# Editing a minibinder against a Pseudomonas monooxygenase

The target is an antibiotic biosynthesis monooxygenase from Pseudomonas.

Target sequence: MNEVSPHAAASFTLLIAIESHPACRAELARHLGEYLERIRQHFGESQGCLGAELKLEPARLVGRLDWRRKEDWEMAWDCRHSGAELLGDSLMRLGARSIRFDSTASAA

Starting minibinder: MRRRRRRTVRATISIVWSPGYLKVYIPYSSSDGDHVSADRVVVFEAELSDDDDRRRARLVRRAMRLYRRLLRRLFAR

The two are predicted to dock like this:
């Protein structure tokens, strides 16, 4: 397992961590993966999304989005078709026991 | 004195939900500054009931909007 983050150019990172009963895991992974892919397709590198990854850990699912600038993430978050505002509720309805969004911004 | 202002500052804002509760909080930010007000805590908290889907949906939307607003203000110019 390589714990090295995508690099250096990202100043904003969103981590989405989900714990669930094992029976719900596959559907949750599919739903989160579809969200990440939608972001990658609509907001590629030229629009500031430097990476979108889904890691399937034994006890949890972790989605990661890396953005060059916080403002790039803001544009994506506010896009009506991204579904970001409803993502947490959708995951809870699919059986997530716990959902955590950790958004980390850096400034120099 | 200028060196203090050139250091990278990081801050994390979190939203957490479970079947019984919803929280938005600001955990401590990592900084090398001498004036760190650490230990910022929960800025929104609600208990959720499984019996009222409309109330739950309203609380989730309010929490998500607060979360977005806090992130938008973070390091705002």
């Amino acid at each position: 397992m390589n714990e090295v983050s995508p690099h250096a150019a990202a100043s904003f990172t969103l981590l989405i961590a989900i714990e669930s009963h094992p029976a719900c895991r596959a559907e949750l992974a599919r739903h989160l993966g579809e969200y990440l892919e939608r972001i990658r397709q609509h907001f590629g590198e030229s629009q500031g999304c430097l990476g979108a990854e889904l890691k399937l850990e034994p006890a949890r699912l972790v989605g990661r989005l890396d953005w060059r600038r916080k403002e790039d993430w803001e544009m994506a978050w506010d896009c009506r078709h991204s579904g970001a505002e409803l993502l947490g509720d959708s995951l809870m309805r699919l059986g997530a026991r716990s959902i955590r969004f950790d958004s980390t911004a850096s400034a120099a | 004195m200028r060196r203090r202002r050139r250091r990278t500052v990081r801050a994390t804002i979190s939203i957490v939900w479970s079947p019984g509760y919803l929280k938005v909080y600001i955990p401590y930010s990592s900084s090398d500054g001498d004036h760190v007000s650490a230990d910022r805590v929960v800025v929104f908290e609600a208990e959720l009931s499984d019996d009222d889907d409309r109330r739950r949906a309203r609380l989730v939307r309010r929490a998500m909007r607060l979360y977005r607003r806090l992130l938008r203000r973070l390091f705002a110019r």

Every structure and every effect on binding described here comes from computation, not experiment.

## Trial 1

Three edits come together: I to F at position 13, I to L at position 15, and F to L at position 75. On the binder's first strand, I13 and I15 pair by backbone hydrogen bonds with target S103 and F101, and I15 also leans on F101. On its helix, F75 lies against target A105, S106 and A107.

The modelled interaction gets much weaker, so the starting design remains the incumbent, the best so far. The backbone pairing holds, but L75 now touches target K70 and A105, and binder W17 stops packing against target I99 and F101. No single edit can be blamed.

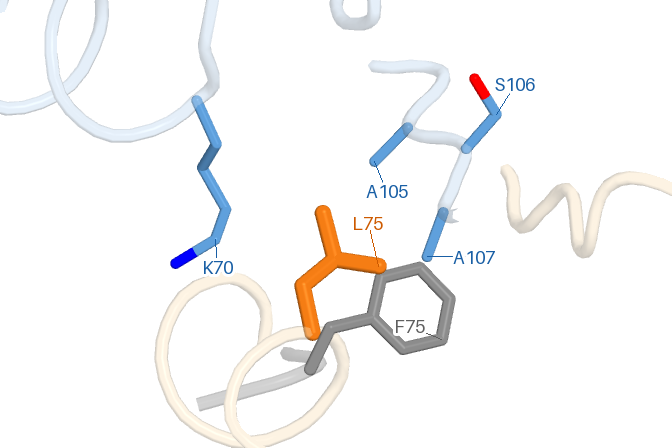
F to L at position 75 near target K70 and A105 to A107, with the old side chain gray, the new one orange and target residues blue. The close-ups each come from a single predicted structure, whose polar contacts are dashed; only those that persist from model to model count as bonds in the text.

## Trial 2

The edits are V to M at position 9, R to Q at position 10, and R to N at position 72. On the strand, V9 pairs with target A107 and R10 hydrogen-bonds to target S106. Helix residue R72 forms a salt bridge with target D78.

Together they weaken the modelled interaction and are dropped. M9 keeps its pairing and Q10 rests on target T104, but neutral N72 gives up the salt bridge. Binder Y67 also loses its packing against target W77 and F101. Either loss could contribute.

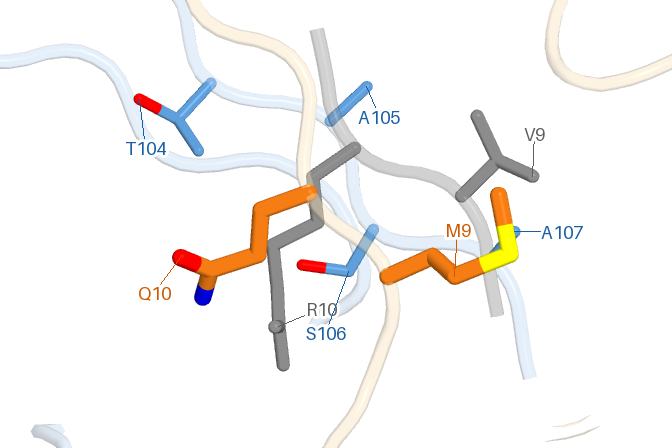
R to Q at position 10 and V to M at position 9, beside target T104 to A107.

## Trial 3

The edit is I to L at position 13, whose backbone pairs with target S103.

The modelled interaction becomes much stronger, making this the incumbent. The binder slides two residues along the target strand, so L13 pairs with F101 and packs against its ring. Binder R7 and V9 now pair with target A107 and A105, and binder R10 forms a salt bridge with target D102. The gain probably comes from this whole new register, meaning the alignment of the strands.

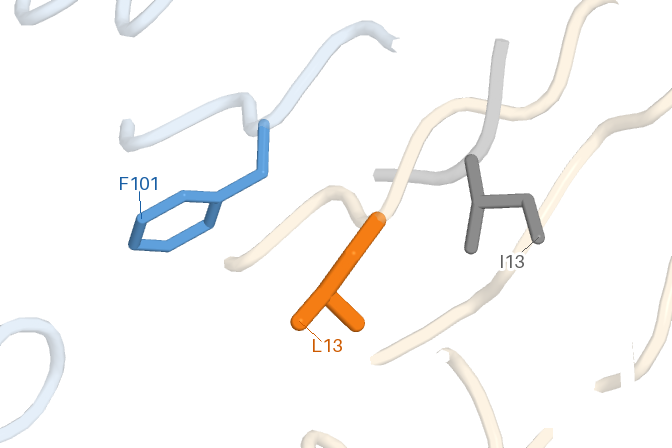
I to L at position 13 beside target F101, with the old binder overlaid on the new pose.

## Trial 4

Next is M to L at position 64, a helix residue nestled against target W77 and F101.

The modelled interaction weakens, and methionine stays. L64 touches both rings and adds target E85, so lost contacts are not the explanation. A flexible, unbranched side chain may simply fit these aromatics better.

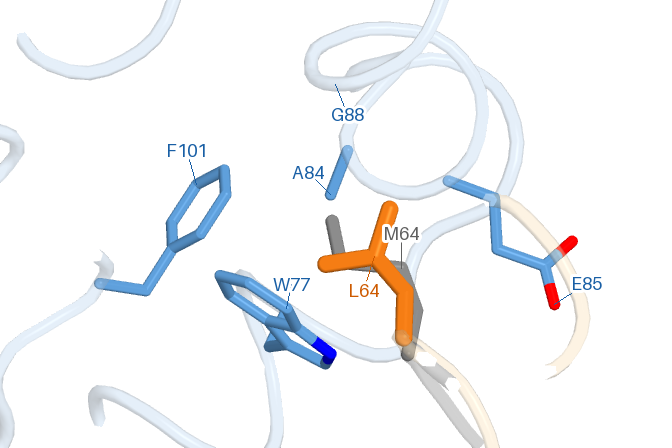
M to L at position 64 among target W77, E85 and F101.

## Trial 5

R to T at position 10 replaces the strand arginine that bridges to target D102.

The result is a much weaker modelled interaction, and the edit is discarded. T10 only grazes target A105 and S106, and the strand slips back to its starting register. The salt bridge likely helps hold the newer alignment.

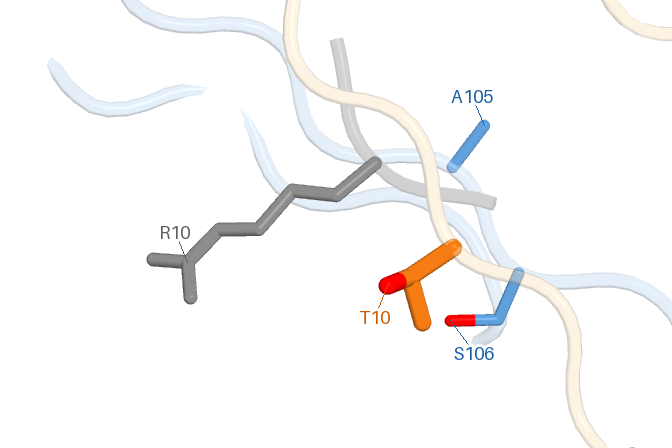
R to T at position 10 near target A105 and S106, with the old binder overlaid on the new pose.

## Trial 6

V to A at position 9 shortens a strand residue paired with target A105.

The modelled interaction gets much weaker, so valine is kept. A9 retains the pairing, while binder F75 trades target F12 for S106. That hardly explains so large a drop, but valine's greater preference for strands may matter.

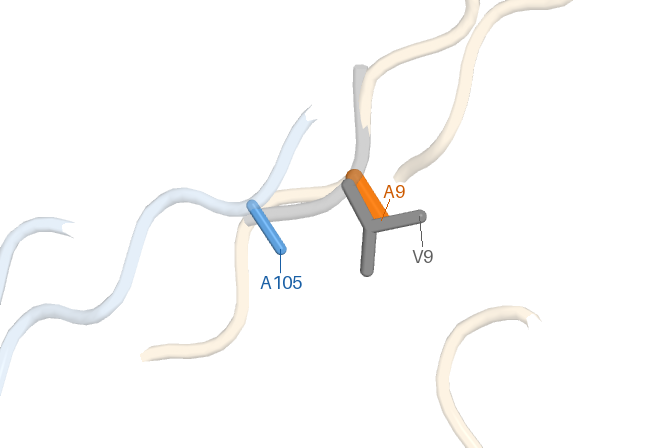
V to A at position 9 beside target A105.

## Trial 7

R to V at position 5 alters a loop residue that brushes target A107 and A108.

The modelled interaction is about the same, and the incumbent stands. V5 also just skims A107, suggesting that this side chain contributes little.

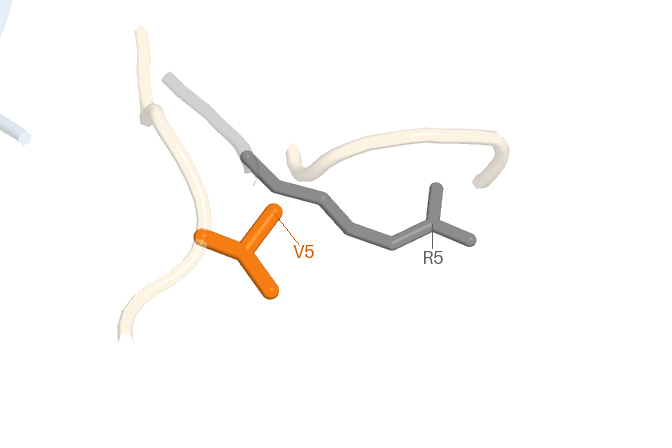
R to V at position 5, with the old binder overlaid on the new pose and no target residue close enough to draw.

## Trial 8

This trial combines I to L at position 15, W to R at position 17, and F to L at position 75. I15 pairs with target I99. W17 pairs with target R97 and packs against it and M92, while F75 touches target F12, K70 and A105.

The modelled interaction gets stronger, and all three edits enter the incumbent. L15 adds packing against target M92 and I99, R17 stays on R97, and L75 rests on K70. Binder L22, R56 and V60 gain contact with target M92, R93 and D89, respectively. A closer fit along that target helix may be the benefit, though this trial cannot divide the credit.

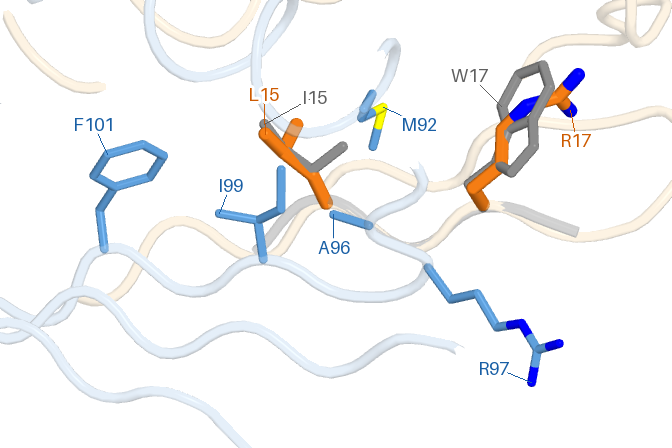
I to L at position 15 and W to R at position 17, near target M92, R97 and I99.

## Trial 9

L to I at position 15 restores the original residue where leucine packs against target M92 and I99.

This strengthens the modelled interaction and is carried forward. I15 keeps the M92 contact and the backbone pairing with I99. Binder R17 now packs against M92 and hydrogen-bonds to the backbone of target M92 and A96. Isoleucine, branched close to the backbone, may steady the strand and help place that arginine. The previous gain evidently did not need L15.

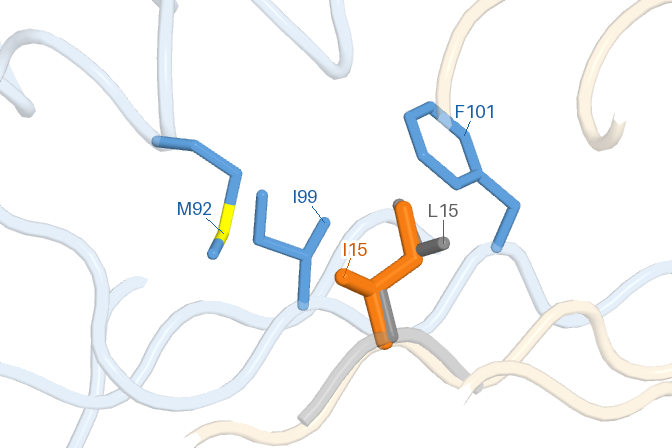
L to I at position 15 among target M92, I99 and F101.

## Trial 10

A to V at position 11 enlarges a strand residue paired with target S103.

With the modelled interaction essentially unchanged, alanine stays. V11 keeps the pairing, while binder Y67 loses its hydrogen bonds to the backbone of target F101 and S103. The extra bulk appears to bring no net benefit.

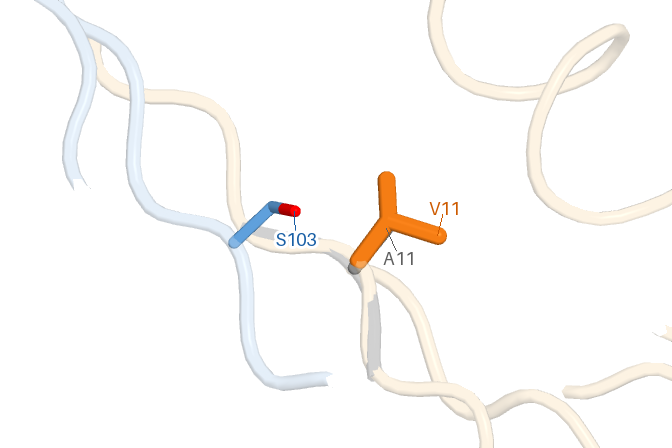
A to V at position 11 beside target S103.

## Trial 11

The edit is R to V at position 7, where the strand pairs with target A107.

The modelled interaction holds level, and the edit is not adopted. V7 makes the same backbone contact, which presumably needs no particular side chain.

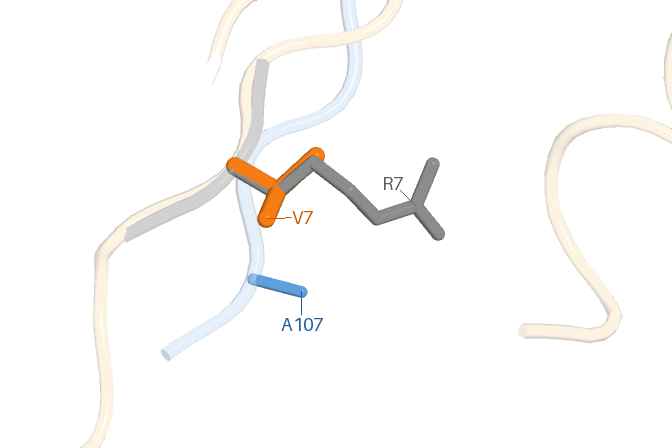
R to V at position 7 beside target A107.

## Trial 12

V to E at position 16 puts a negative charge on a strand residue that lightly touches target R97 and S98.

Little changes in the modelled interaction, so the incumbent remains. E16 is just as loosely engaged and forms no salt bridge with R97. A nearby opposite charge is apparently not enough.

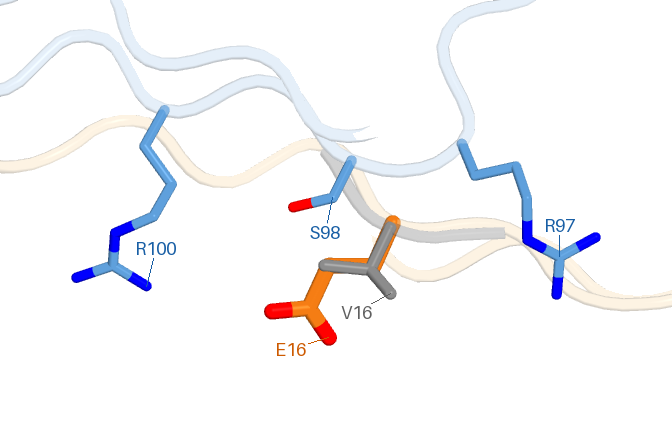
V to E at position 16 near target R97, S98 and R100.

## Trial 13

L to I at position 71 reshapes a helix residue packed against target W73 and S103.

The modelled interaction becomes much weaker, and leucine is retained. I71 keeps W73 and reaches target F12 and K70, but leaves S103. Binder Y67 and L75 lose target W77 and F12, respectively. Isoleucine's branching suits helices less well and may disturb the neighboring packing.

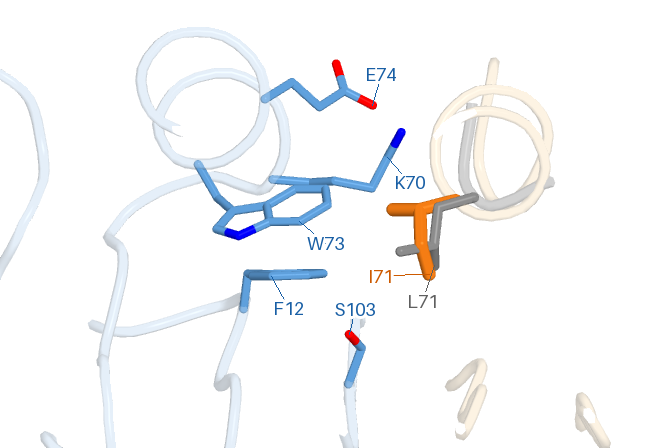
L to I at position 71 among target F12, K70, W73 and S103.

## Trial 14

R to P at position 6 stiffens the loop where it grazes target S106 and A107.

The modelled interaction hardly moves, and the incumbent stays. P6 only brushes A107, so this spot seems too peripheral to matter.

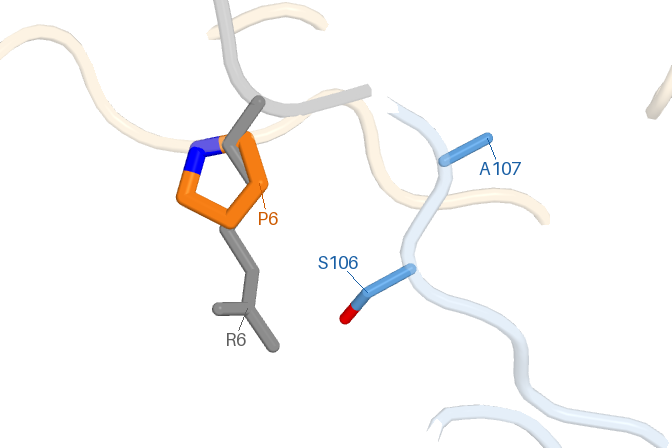
R to P at position 6 near target S106 and A107.

## Trial 15

R to K at position 72 keeps the charge of a helix residue now only marginally touching target D78.

The modelled interaction is much as before, so arginine remains. K72 makes a similarly faint contact with target E74. Neither side chain appears to anchor this pose.

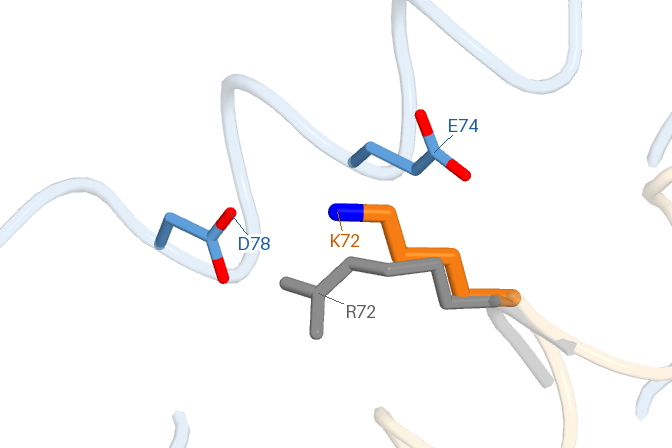
R to K at position 72 near target E74 and D78.

## Trial 16

T to A at position 12 trims a strand residue that packs against target R100 and D102 and hydrogen-bonds to the latter.

The modelled interaction gets weaker, and the edit is set aside. A12 keeps the packing but has no hydroxyl for D102. Binder R17 also loses its hydrogen bonds to target M92 and A96. Threonine probably supplies both a polar contact and strand stability.

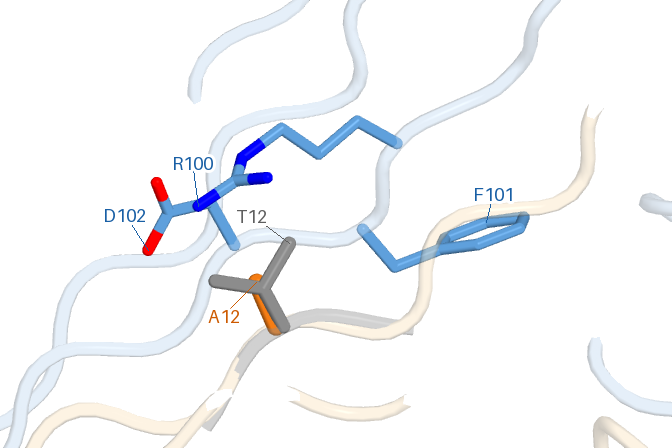
T to A at position 12 beside target R100, F101 and D102.

## Trial 17

L to F at position 22 places a ring on the binder's second strand, where leucine just reaches target M92.

There is no appreciable change in the modelled interaction, and leucine stays. F22 gets no better hold on M92, and small contact changes elsewhere may cancel out.

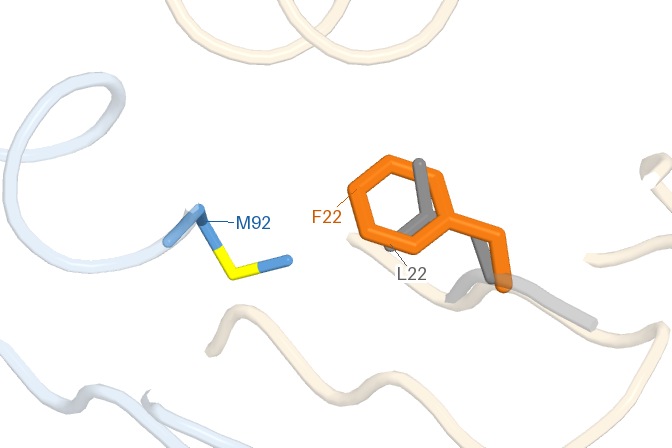
L to F at position 22 near target M92.

## Trial 18

M to L at position 64 is tried on the current incumbent, whose methionine still packs against target W77 and F101.

The modelled interaction weakens, so the edit is rejected. L64 again adds target E85, while binder R17 loses its hydrogen bonds to target M92 and A96, and binder R61 leaves target L86. The same result in two backgrounds supports a preference for methionine's shape.

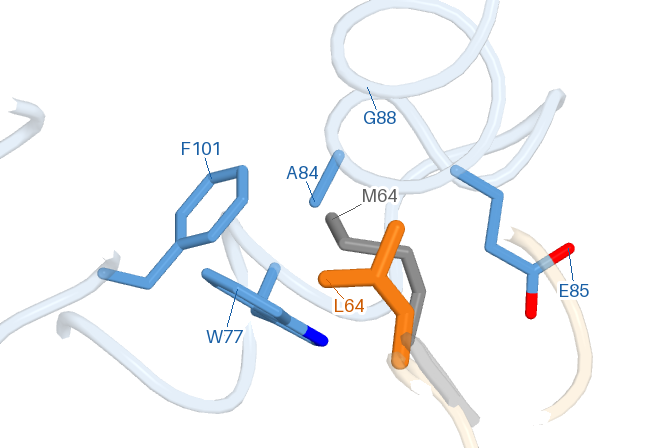
M to L at position 64 among target W77, E85 and F101.

## What this target wants

The best design is the incumbent from trial 9, with a much stronger modelled interaction than the start. It carries I to L at position 13, W to R at position 17, and F to L at position 75.

Final sequence: MRRRRRRTVRATLSIVRSPGYLKVYIPYSSSDGDHVSADRVVVFEAELSDDDDRRRARLVRRAMRLYRRLLRRLLAR

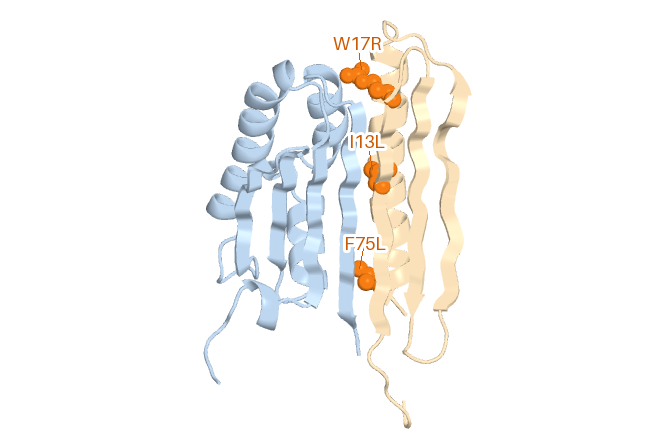
The final complex, with the target pale blue, the binder pale orange and side chains that differ from the start as orange spheres.

The predictions favor a binder strand that pairs with target R97 to A107, in the register that sets binder L13 against target F101. Along it, they favor valine at position 9, arginine at 10 and threonine at 12 to engage target D102, and isoleucine at 15 against target M92. Binder R17 bonds to the target backbone nearby, although neither it nor L75 was tested alone.

On the binder's helix, the predictions favor flexible methionine at 64 against target W77 and F101, and leucine at 71 against target W73. Binder Y67 adds aromatic packing and hydrogen bonds, while binder D53, R65 and R68 form salt bridges with target R93, E85 and D78, respectively. Those four positions were never edited.

The edits tried at binder positions 5, 6, 7, 11, 16 and 22, and lysine at 72, make little predicted difference. The predictions argue against alanine at 9 or 12, threonine at 10, leucine at 15 or 64, and isoleucine at 71. Even swaps between similar hydrophobic side chains deserve care, because here they can shift the packing or the register of the whole strand.